Side-chain changes in a minibinder against a Saccharomonospora anti-sigma factor antagonist

The starting design was a helical minibinder of 83 residues, modelled with its first helix lying across a mostly helical face of an anti-sigma factor antagonist from Saccharomonospora. All structures and binding effects described here were computed, and none was measured in a laboratory.

Target sequence: MPELSHSDIPLHTQALDVRTQRRGQTVIVKVHGEIDLSTGGGLERELRQALAATQPPHPLVADLSEVSFIGSSGLAVLLEVSRIAEEKGTQLRVVSARRAVRRPVEAAGLQGALRLHPTLESALTDTV

Starting design: SYRELLKLYFQIAYFVEEALRQPDVPEEARRELREVKEEAKRALAAGDLERMKELMRKLHKVFKKYGIDVEGFEKVFEDFEAQ

In silico complex, binder last:
Amino acid sequence: MPELSHSDIPLHTQALDVRTQRRGQTVIVKVHGEIDLSTGGGLERELRQALAATQPPHPLVADLSEVSFIGSSGLAVLLEVSRIAEEKGTQLRVVSARRAVRRPVEAAGLQGALRLHPTLESALTDTV
Amino acid sequence: SYRELLKLYFQIAYFVEEALRQPDVPEEARRELREVKEEAKRALAAGDLERMKELMRKLHKVFKKYGIDVEGFEKVFEDFEAQ
Repeated sequence: MPELSHSDIPLHTQALDVRTQRRGQTVIVKVHGEIDLSTGGGLERELRQALAATQPPHPLVADLSEVSFIGSSGLAVLLEVSRIAEEKGTQLRVVSARRAVRRPVEAAGLQGALRLHPTLESALTDTV
Repeated sequence: SYRELLKLYFQIAYFVEEALRQPDVPEEARRELREVKEEAKRALAAGDLERMKELMRKLHKVFKKYGIDVEGFEKVFEDFEAQ
């Protein structure tokens, strides 16, 4: 999932739609759109805000089930937030069954470090 | 930076695996590709950004040596070189 240069190709702005909700003590960040160089910073800010609102040991859930593309910058954001969550005594759980998200994680061999759940219910029922 | 290190690692791993999915890549090329990926894992673990940059260039050389064409790689490499 390589990122393309934005300087010579007009972006059809696919605004990253990020909605934060709670289910019980768990904060869920639902993301819709494409995660690329232009949207990765916004995603990082939203995830950090949600992590600050997360009360360890309850997880932060990033629901990417409506994400159609994630580039290397986006994967790096997820790993950085995952590390910060662990430092704070919790974890980041990521939801996606899409090949566009799963394949880059598998290619990188990071399935253990960036644990993907196929459904939101799977992410919510995993033990802390 | 650590973010740049991670970005390069994801790119290398992705393109190595896409090349390995092509049915006619010879075994000699497969060995070199797997070695690049294993070296990239070590560079990531060591936090060695300069080594990771060298591995991106090595991957480009391997693709040229064996005539391997992976969609999107040339653009990624051009962007990498422009930095």

At one end of that helix, Tyr2 hydrogen-bonded to target Arg83, Arg3 formed salt bridges with target Glu44 and Glu80, and Leu6 rested on target Leu79. In the middle, Phe10 lay against target Ser72, Leu75, Leu79, Ala108 and Leu110, Gln11 met target Ser72, and Tyr9 and Ala13 covered target Ala108. Further along, Glu17 touched target Ala107, while Glu18 paired with target Arg103 and Arg21 sat near that same positive charge. Lys37 reached from the second helix to the backbone of target Ala107. Each candidate carried mutations in the binder and was compared with the running best, initially this design.

Leu6Gly + Lys37Ile was predicted to bind worse, and no reliable pose emerged. Glycine removed the side chain that had covered target Leu79 and tends to loosen a helix, while isoleucine could not supply the lysine's hydrogen bond to target Ala107. Either loss could have been responsible.

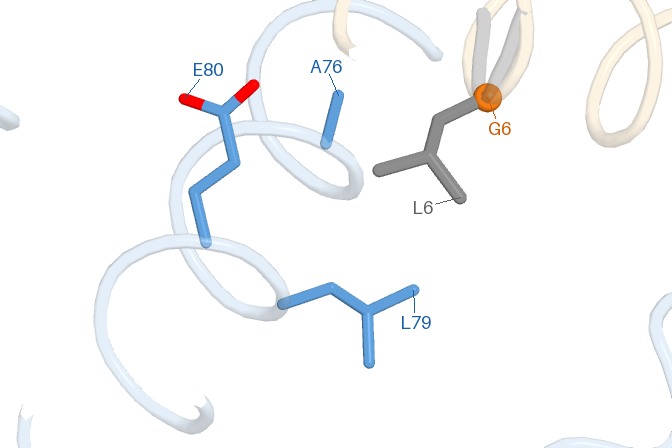
Leu6Gly near target Ala76, Leu79 and Glu80, overlaid on the earlier pose, with the old side chain gray, the new one orange and target residues blue. Dashes in these pictures mark polar contacts in a single prediction; only those that persist from model to model count as bonds in the text.

With Glu18Tyr, computed binding went down and the binder could not be placed with confidence. The glutamate had formed a salt bridge with target Arg103. Tyrosine is bulkier and uncharged, so the result suggested that this arginine needed a well-placed acidic partner.

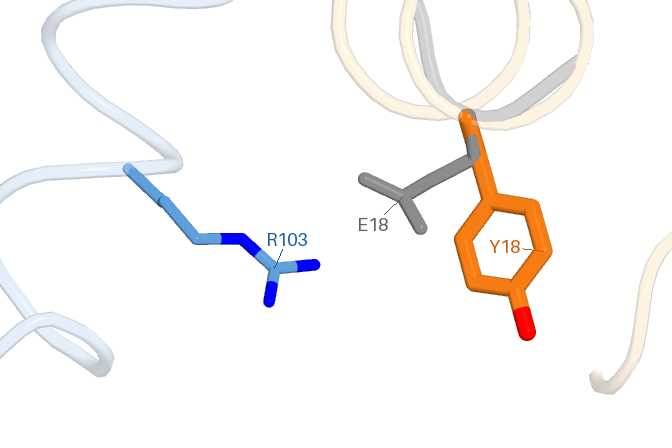
Glu18Tyr beside target Arg103, overlaid on the earlier pose.

Arg3Ala was also predicted to bind worse, again without a dependable pose. The long, positive arginine had bridged target Glu44 and Glu80 and leaned on target Ala76. A methyl group offers neither that reach nor that charge, which probably left this end of the helix unanchored.

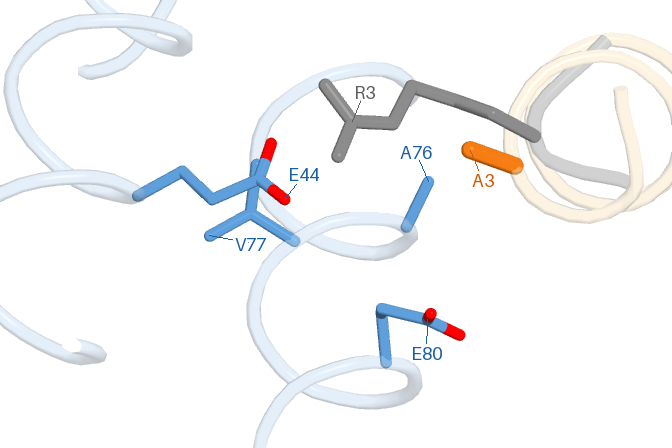
Arg3Ala with target Glu44, Ala76, Val77 and Glu80.

Lys7Ala raised computed binding by a large margin and became the running best. The lysine had only grazed target Leu37, Ser72 and Ser73, whereas alanine sat against Ser72, and binder Arg3 gained contact with target Val77. A long, charged side chain had apparently been in the way, and a small one with a strong helical preference may have let the helix seat more snugly.

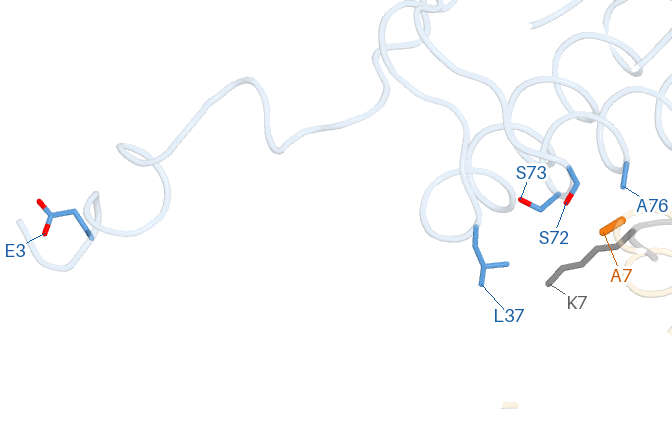
Lys7Ala with target Leu37, Ser72, Ser73 and Ala76.

Tyr9Trp was predicted to bind better and was carried forward alongside Ala7. Like the tyrosine, tryptophan lay on target Ala108 and hydrogen-bonded to its backbone, and binder Ala13 now reached target Ala107 as well. The indole ring plausibly covered more of this nonpolar patch while keeping a donor for the backbone carbonyl.

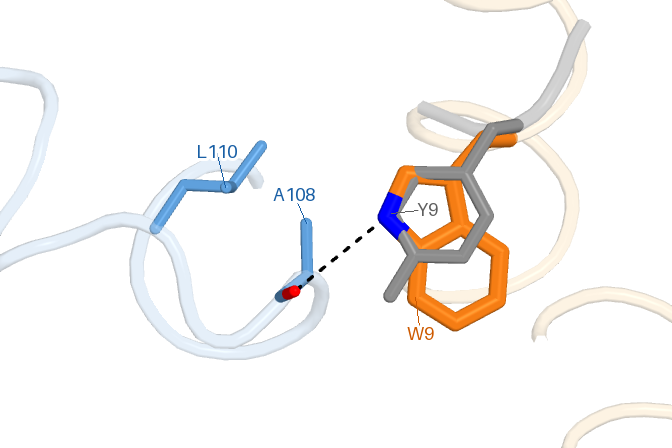
Tyr9Trp beside target Ala108 and Leu110.

Computed binding fell with Gln11Ser + Arg21Trp. In the running best, Gln11 hydrogen-bonded to target Ser72, which the shorter serine scarcely reached. Tryptophan lay against target Arg103 and removed a positive charge that had been close to it and to target Arg99. The pose shifted, however, and binder Arg3 lost target Val77 and Glu80, while binder Ala7 left target Ser72. The cost could not be assigned to either mutation alone.

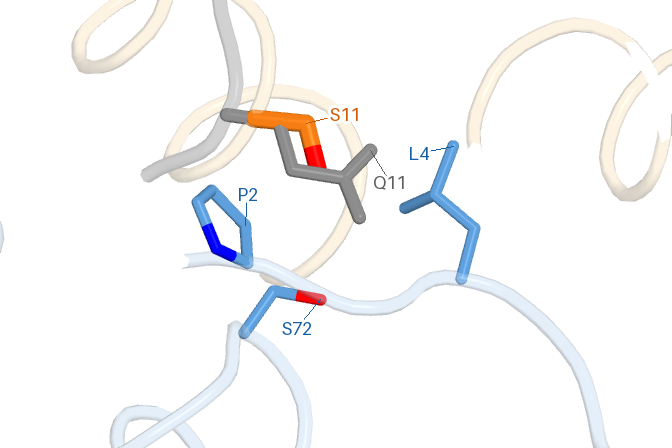
Gln11Ser with target Pro2, Leu4 and Ser72.

Gln11Phe was predicted to bind far worse. The ring made contact with target Gly71, Ser72 and Leu75, but the hydrogen bond was gone and the binder moved. Its Arg3 lost the salt bridge to target Glu44 and came near the like charge of target Arg83, and its Glu17 left target Ala107. The added nonpolar contact seemed to come at the expense of the whole helix's alignment.

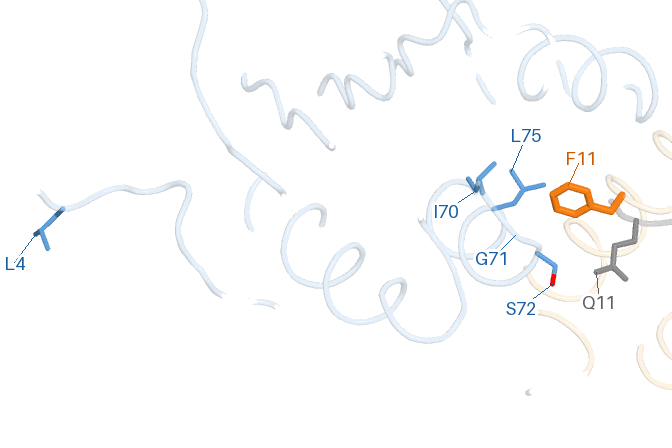
Gln11Phe with target Ile70, Gly71, Ser72 and Leu75.

For Ala13Met, computed binding dropped steeply and no trustworthy pose was found. Alanine had fitted directly against target Ala107 and Ala108. Where two helices meet through such small side chains there is little spare room, and methionine probably held them apart.

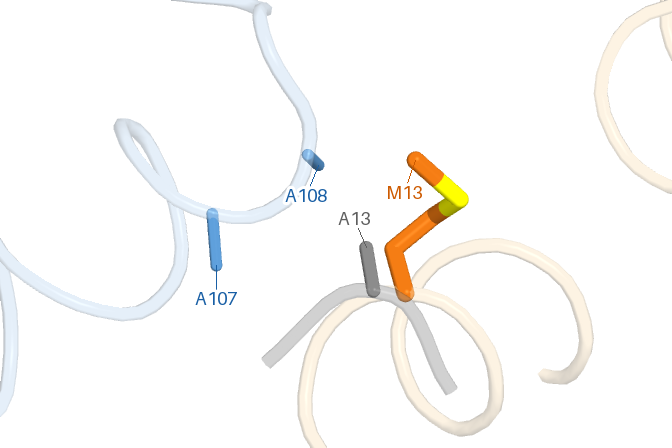
Ala13Met against target Ala107 and Ala108.

Phe10Thr + Val76Ile was likewise predicted to bind far worse, with no convincing placement. In the running best, Phe10 occupied a hydrophobic hollow lined by target Leu75, Pro104, Val105, Ala108 and Leu110, while Val76, on the binder's fourth helix, had no lasting target contact. Putting a small, polar threonine into that hollow was the likelier cause, although it was not tested alone.

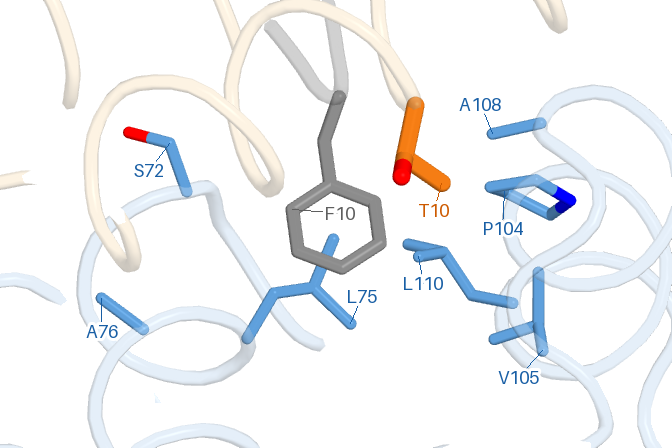
Phe10Thr among target Leu75, Pro104, Val105, Ala108 and Leu110.

Phe15Tyr + Glu18Asp sent computed binding sharply down and left the pose uncertain. Phe15 had made no regular contact with the target, but Glu18 had held the salt bridge to target Arg103. Aspartate keeps the charge on a side chain one carbon shorter and is less comfortable in a helix, so it may have failed to present that charge in the right place.

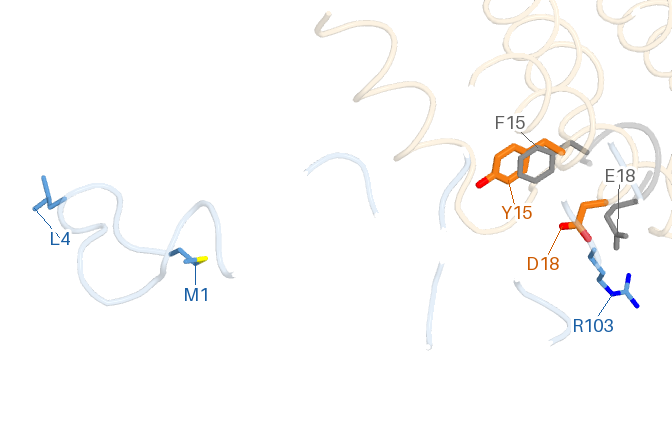
Phe15Tyr + Glu18Asp with target Met1, Leu4 and Arg103.

Phe10Glu was predicted to bind far worse, and this candidate too lacked a well-defined pose. It put a carboxylate where the ring had lain among target Leu75, Ala108 and Leu110. Burying a charge means stripping away its water, a cost that these nonpolar neighbors were unlikely to repay.

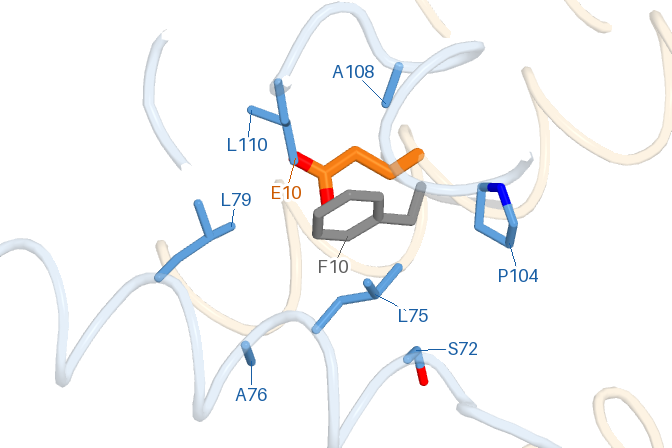
Phe10Glu among target Leu75, Pro104, Ala108 and Leu110.

Val76Pro left computed binding essentially unchanged and was not kept. Neither residue engaged the target consistently. Binder Phe10 gained target Ala76, while binder Arg3 lost target Val77 and Glu80 and binder Ala7 lost target Ser72. Those particular contacts could evidently vary without a clear penalty, a caution against explaining other outcomes by their loss alone.

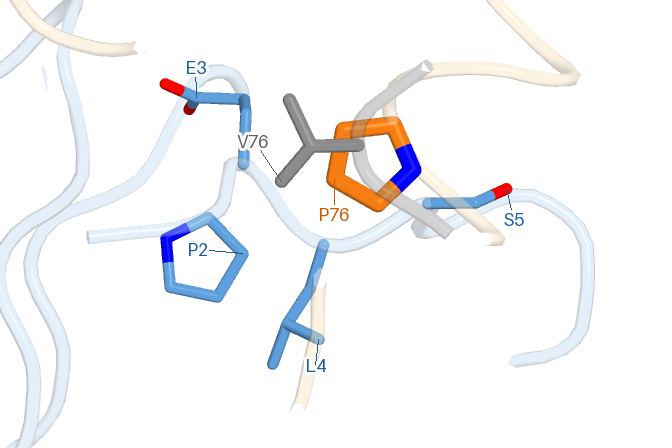
Val76Pro with target Pro2, Glu3, Leu4 and Ser5.

With Leu6Glu, the binder was predicted to bind much worse. Leucine had covered target Ala76 and Leu79, but glutamate only brushed Leu79. The pose shifted, breaking the hydrogen bond from binder Trp9 to target Ala108 and drawing binder Phe10 away from target Pro104. As with the earlier glycine, the result was consistent with a need for a hydrophobic side chain here.

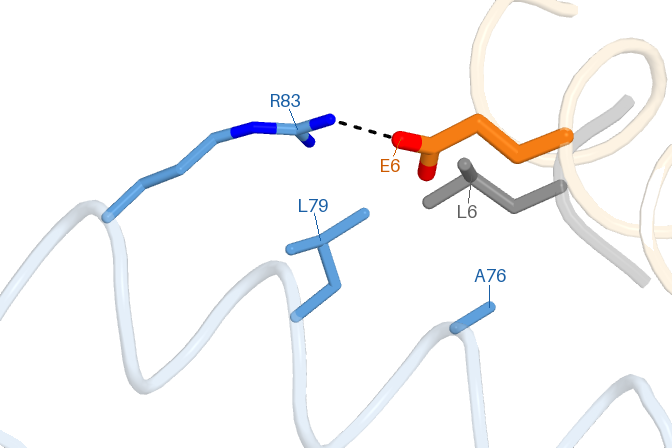
Leu6Glu with target Ala76, Leu79 and Arg83.

Gln11Met brought a large fall in computed binding. Methionine is about as long as glutamine and still lay against target Ser72, but it made no hydrogen bond. Serine, phenylalanine and methionine had all given up that bond, which suggested that this position needed both glutamine's reach and its polar tip.

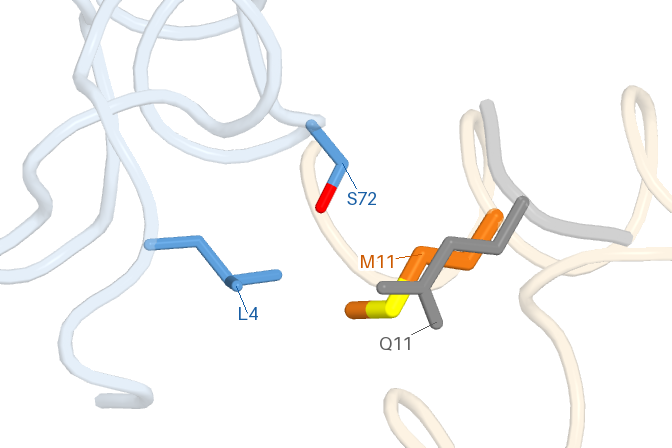
Gln11Met beside target Leu4 and Ser72.

Phe15Tyr alone was predicted to bind about as well as the running best, which stayed in place. Neither ring had a persistent contact with the target. Because the added hydroxyl was tolerated, the earlier large loss with Phe15Tyr + Glu18Asp most likely came from shortening Glu18.

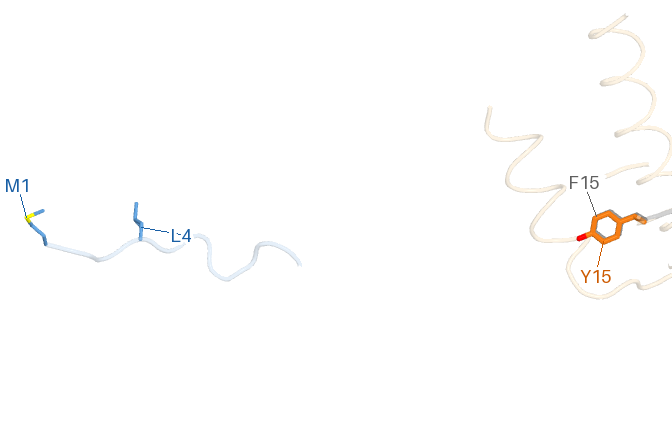
Phe15Tyr with target Met1 and Leu4.

Computed binding went down with Trp9Tyr + Lys75Glu. Tyrosine kept the contact and hydrogen bond with target Ala108, and binder position 75 stayed off the interface. Binder Phe10 gained target Ala76 and Leu79, but the contacts of binder Ala13 with target Ala107, Tyr14 with target Arg103 and Arg3 with target Glu80 were lost. The decline agreed with the earlier advantage of tryptophan, though the charge reversal may have contributed.

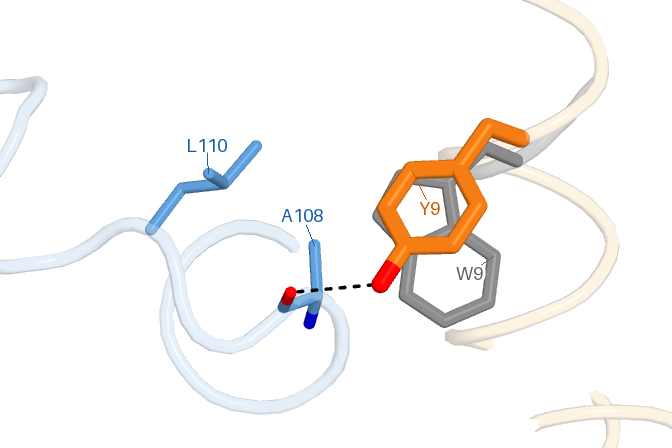
Trp9Tyr beside target Ala108 and Leu110.

Arg21Gln + Lys75Leu was predicted to bind worse. Glutamine removed the positive charge near target Arg99 and Arg103 and hardly touched the latter, Leu75 of the binder made no stable target contact, and binder Tyr2 came against target Arg83. These contacts did not explain the decline. Relieving the apparent repulsion had now twice brought no net gain, though each time alongside another mutation.

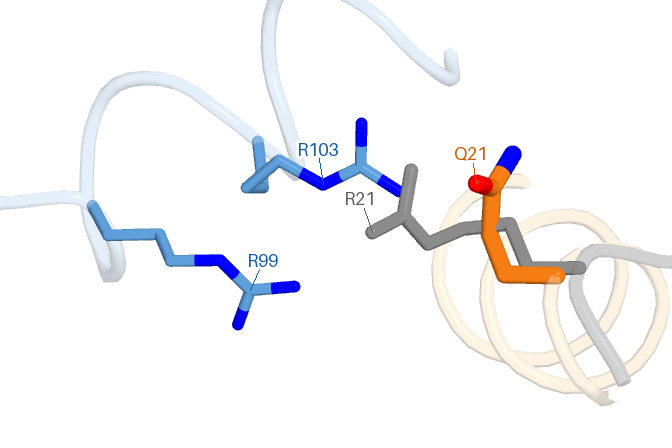
Arg21Gln near target Arg99 and Arg103.

Lys37Met + Lys75Ser lowered computed binding. Methionine could not replace the lysine's hydrogen bond to the backbone of target Ala107, and serine stayed clear of the target. Some packing appeared elsewhere, including binder Lys41 on target Ala108, but binder Gln11 lost its bond to target Ser72 and binder Tyr14 left target Arg103 and Pro104. A donor at position 37 may therefore have helped to steady the pose, although Lys75 had changed in three declining candidates and could not be ruled out.

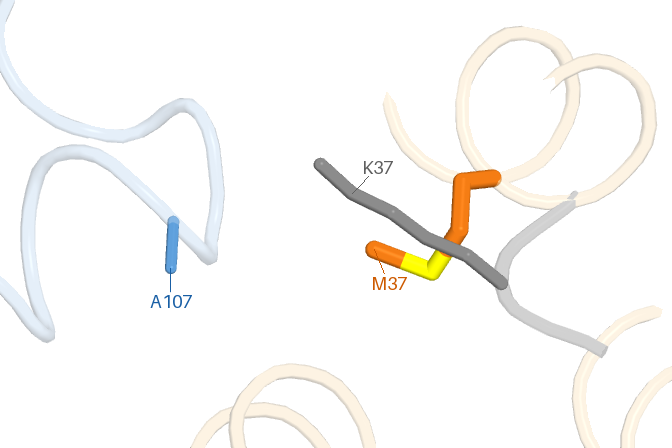
Lys37Met beside target Ala107.

Phe10Ile + Glu35Arg was predicted to bind better and became the running best. Isoleucine kept target Leu75 and Leu110 and touched target Ser72, giving up the ring's contacts with target Pro104, Val105 and Ala108. Unlike threonine or glutamate it is wholly nonpolar, so the hollow seemed to need hydrophobic character more than an aromatic ring. Position 35 had no sustained target contact with either residue, but it could have acted through the binder's fold or overall charge, and neither mutation could be credited separately.

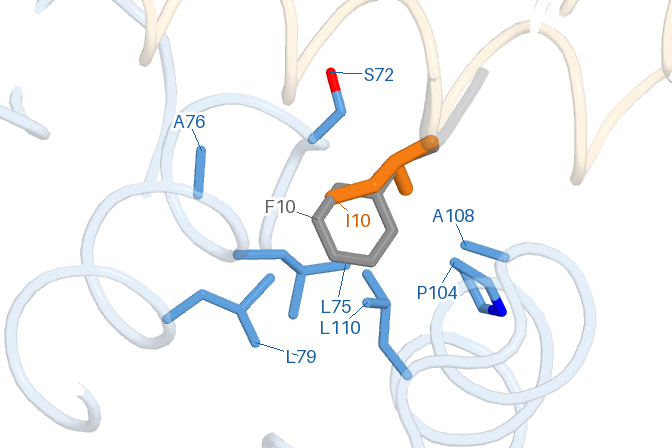
Phe10Ile among target Ser72, Leu75, Ala108 and Leu110.

The best design overall thus carried Lys7Ala + Tyr9Trp + Phe10Ile + Glu35Arg. It was predicted to bind far better than the starting design, and its interface was modelled with confidence.

Final design: SYRELLALWIQIAYFVEEALRQPDVPEEARRELRRVKEEAKRALAAGDLERMKELMRKLHKVFKKYGIDVEGFEKVFEDFEAQ

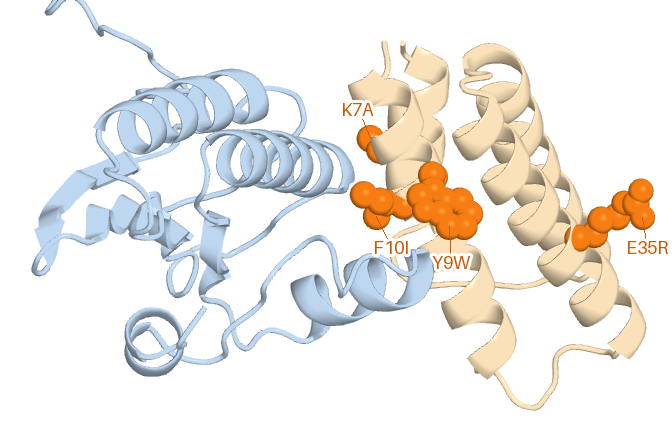
The final complex, with the target pale blue, the binder pale orange and the side chains that differ from the start as orange spheres.

For this target, the predictions favored a helix with a hydrophobic center and an opposite charge facing each charged flank. The center was formed by Leu6 on target Ala76 and Leu79, a sizeable nonpolar residue such as Ile10 on target Leu75 and Leu110, and Trp9 covering target Ala108 and bonding to its backbone. Alanine was favored at the close approaches, position 7 against target Ser72 and position 13 against target Ala107 and Ala108. On the flanks, Arg3 matched target Glu44 and Glu80, and the full length of Glu18 matched target Arg103. Gln11 supplied a hydrogen bond to target Ser72, and, on weaker evidence, Lys37 was worth keeping for the backbone of target Ala107.

The predictions disfavored acidic residues at binder positions 6 and 10, long side chains at 7 and 13, nonpolar replacements for Gln11, and removal of the charges at 3 and 18. The single mutations at 15 and 76, away from the interface, made little difference. Fit and chemical match appeared to matter more than the amount of surface a side chain touched.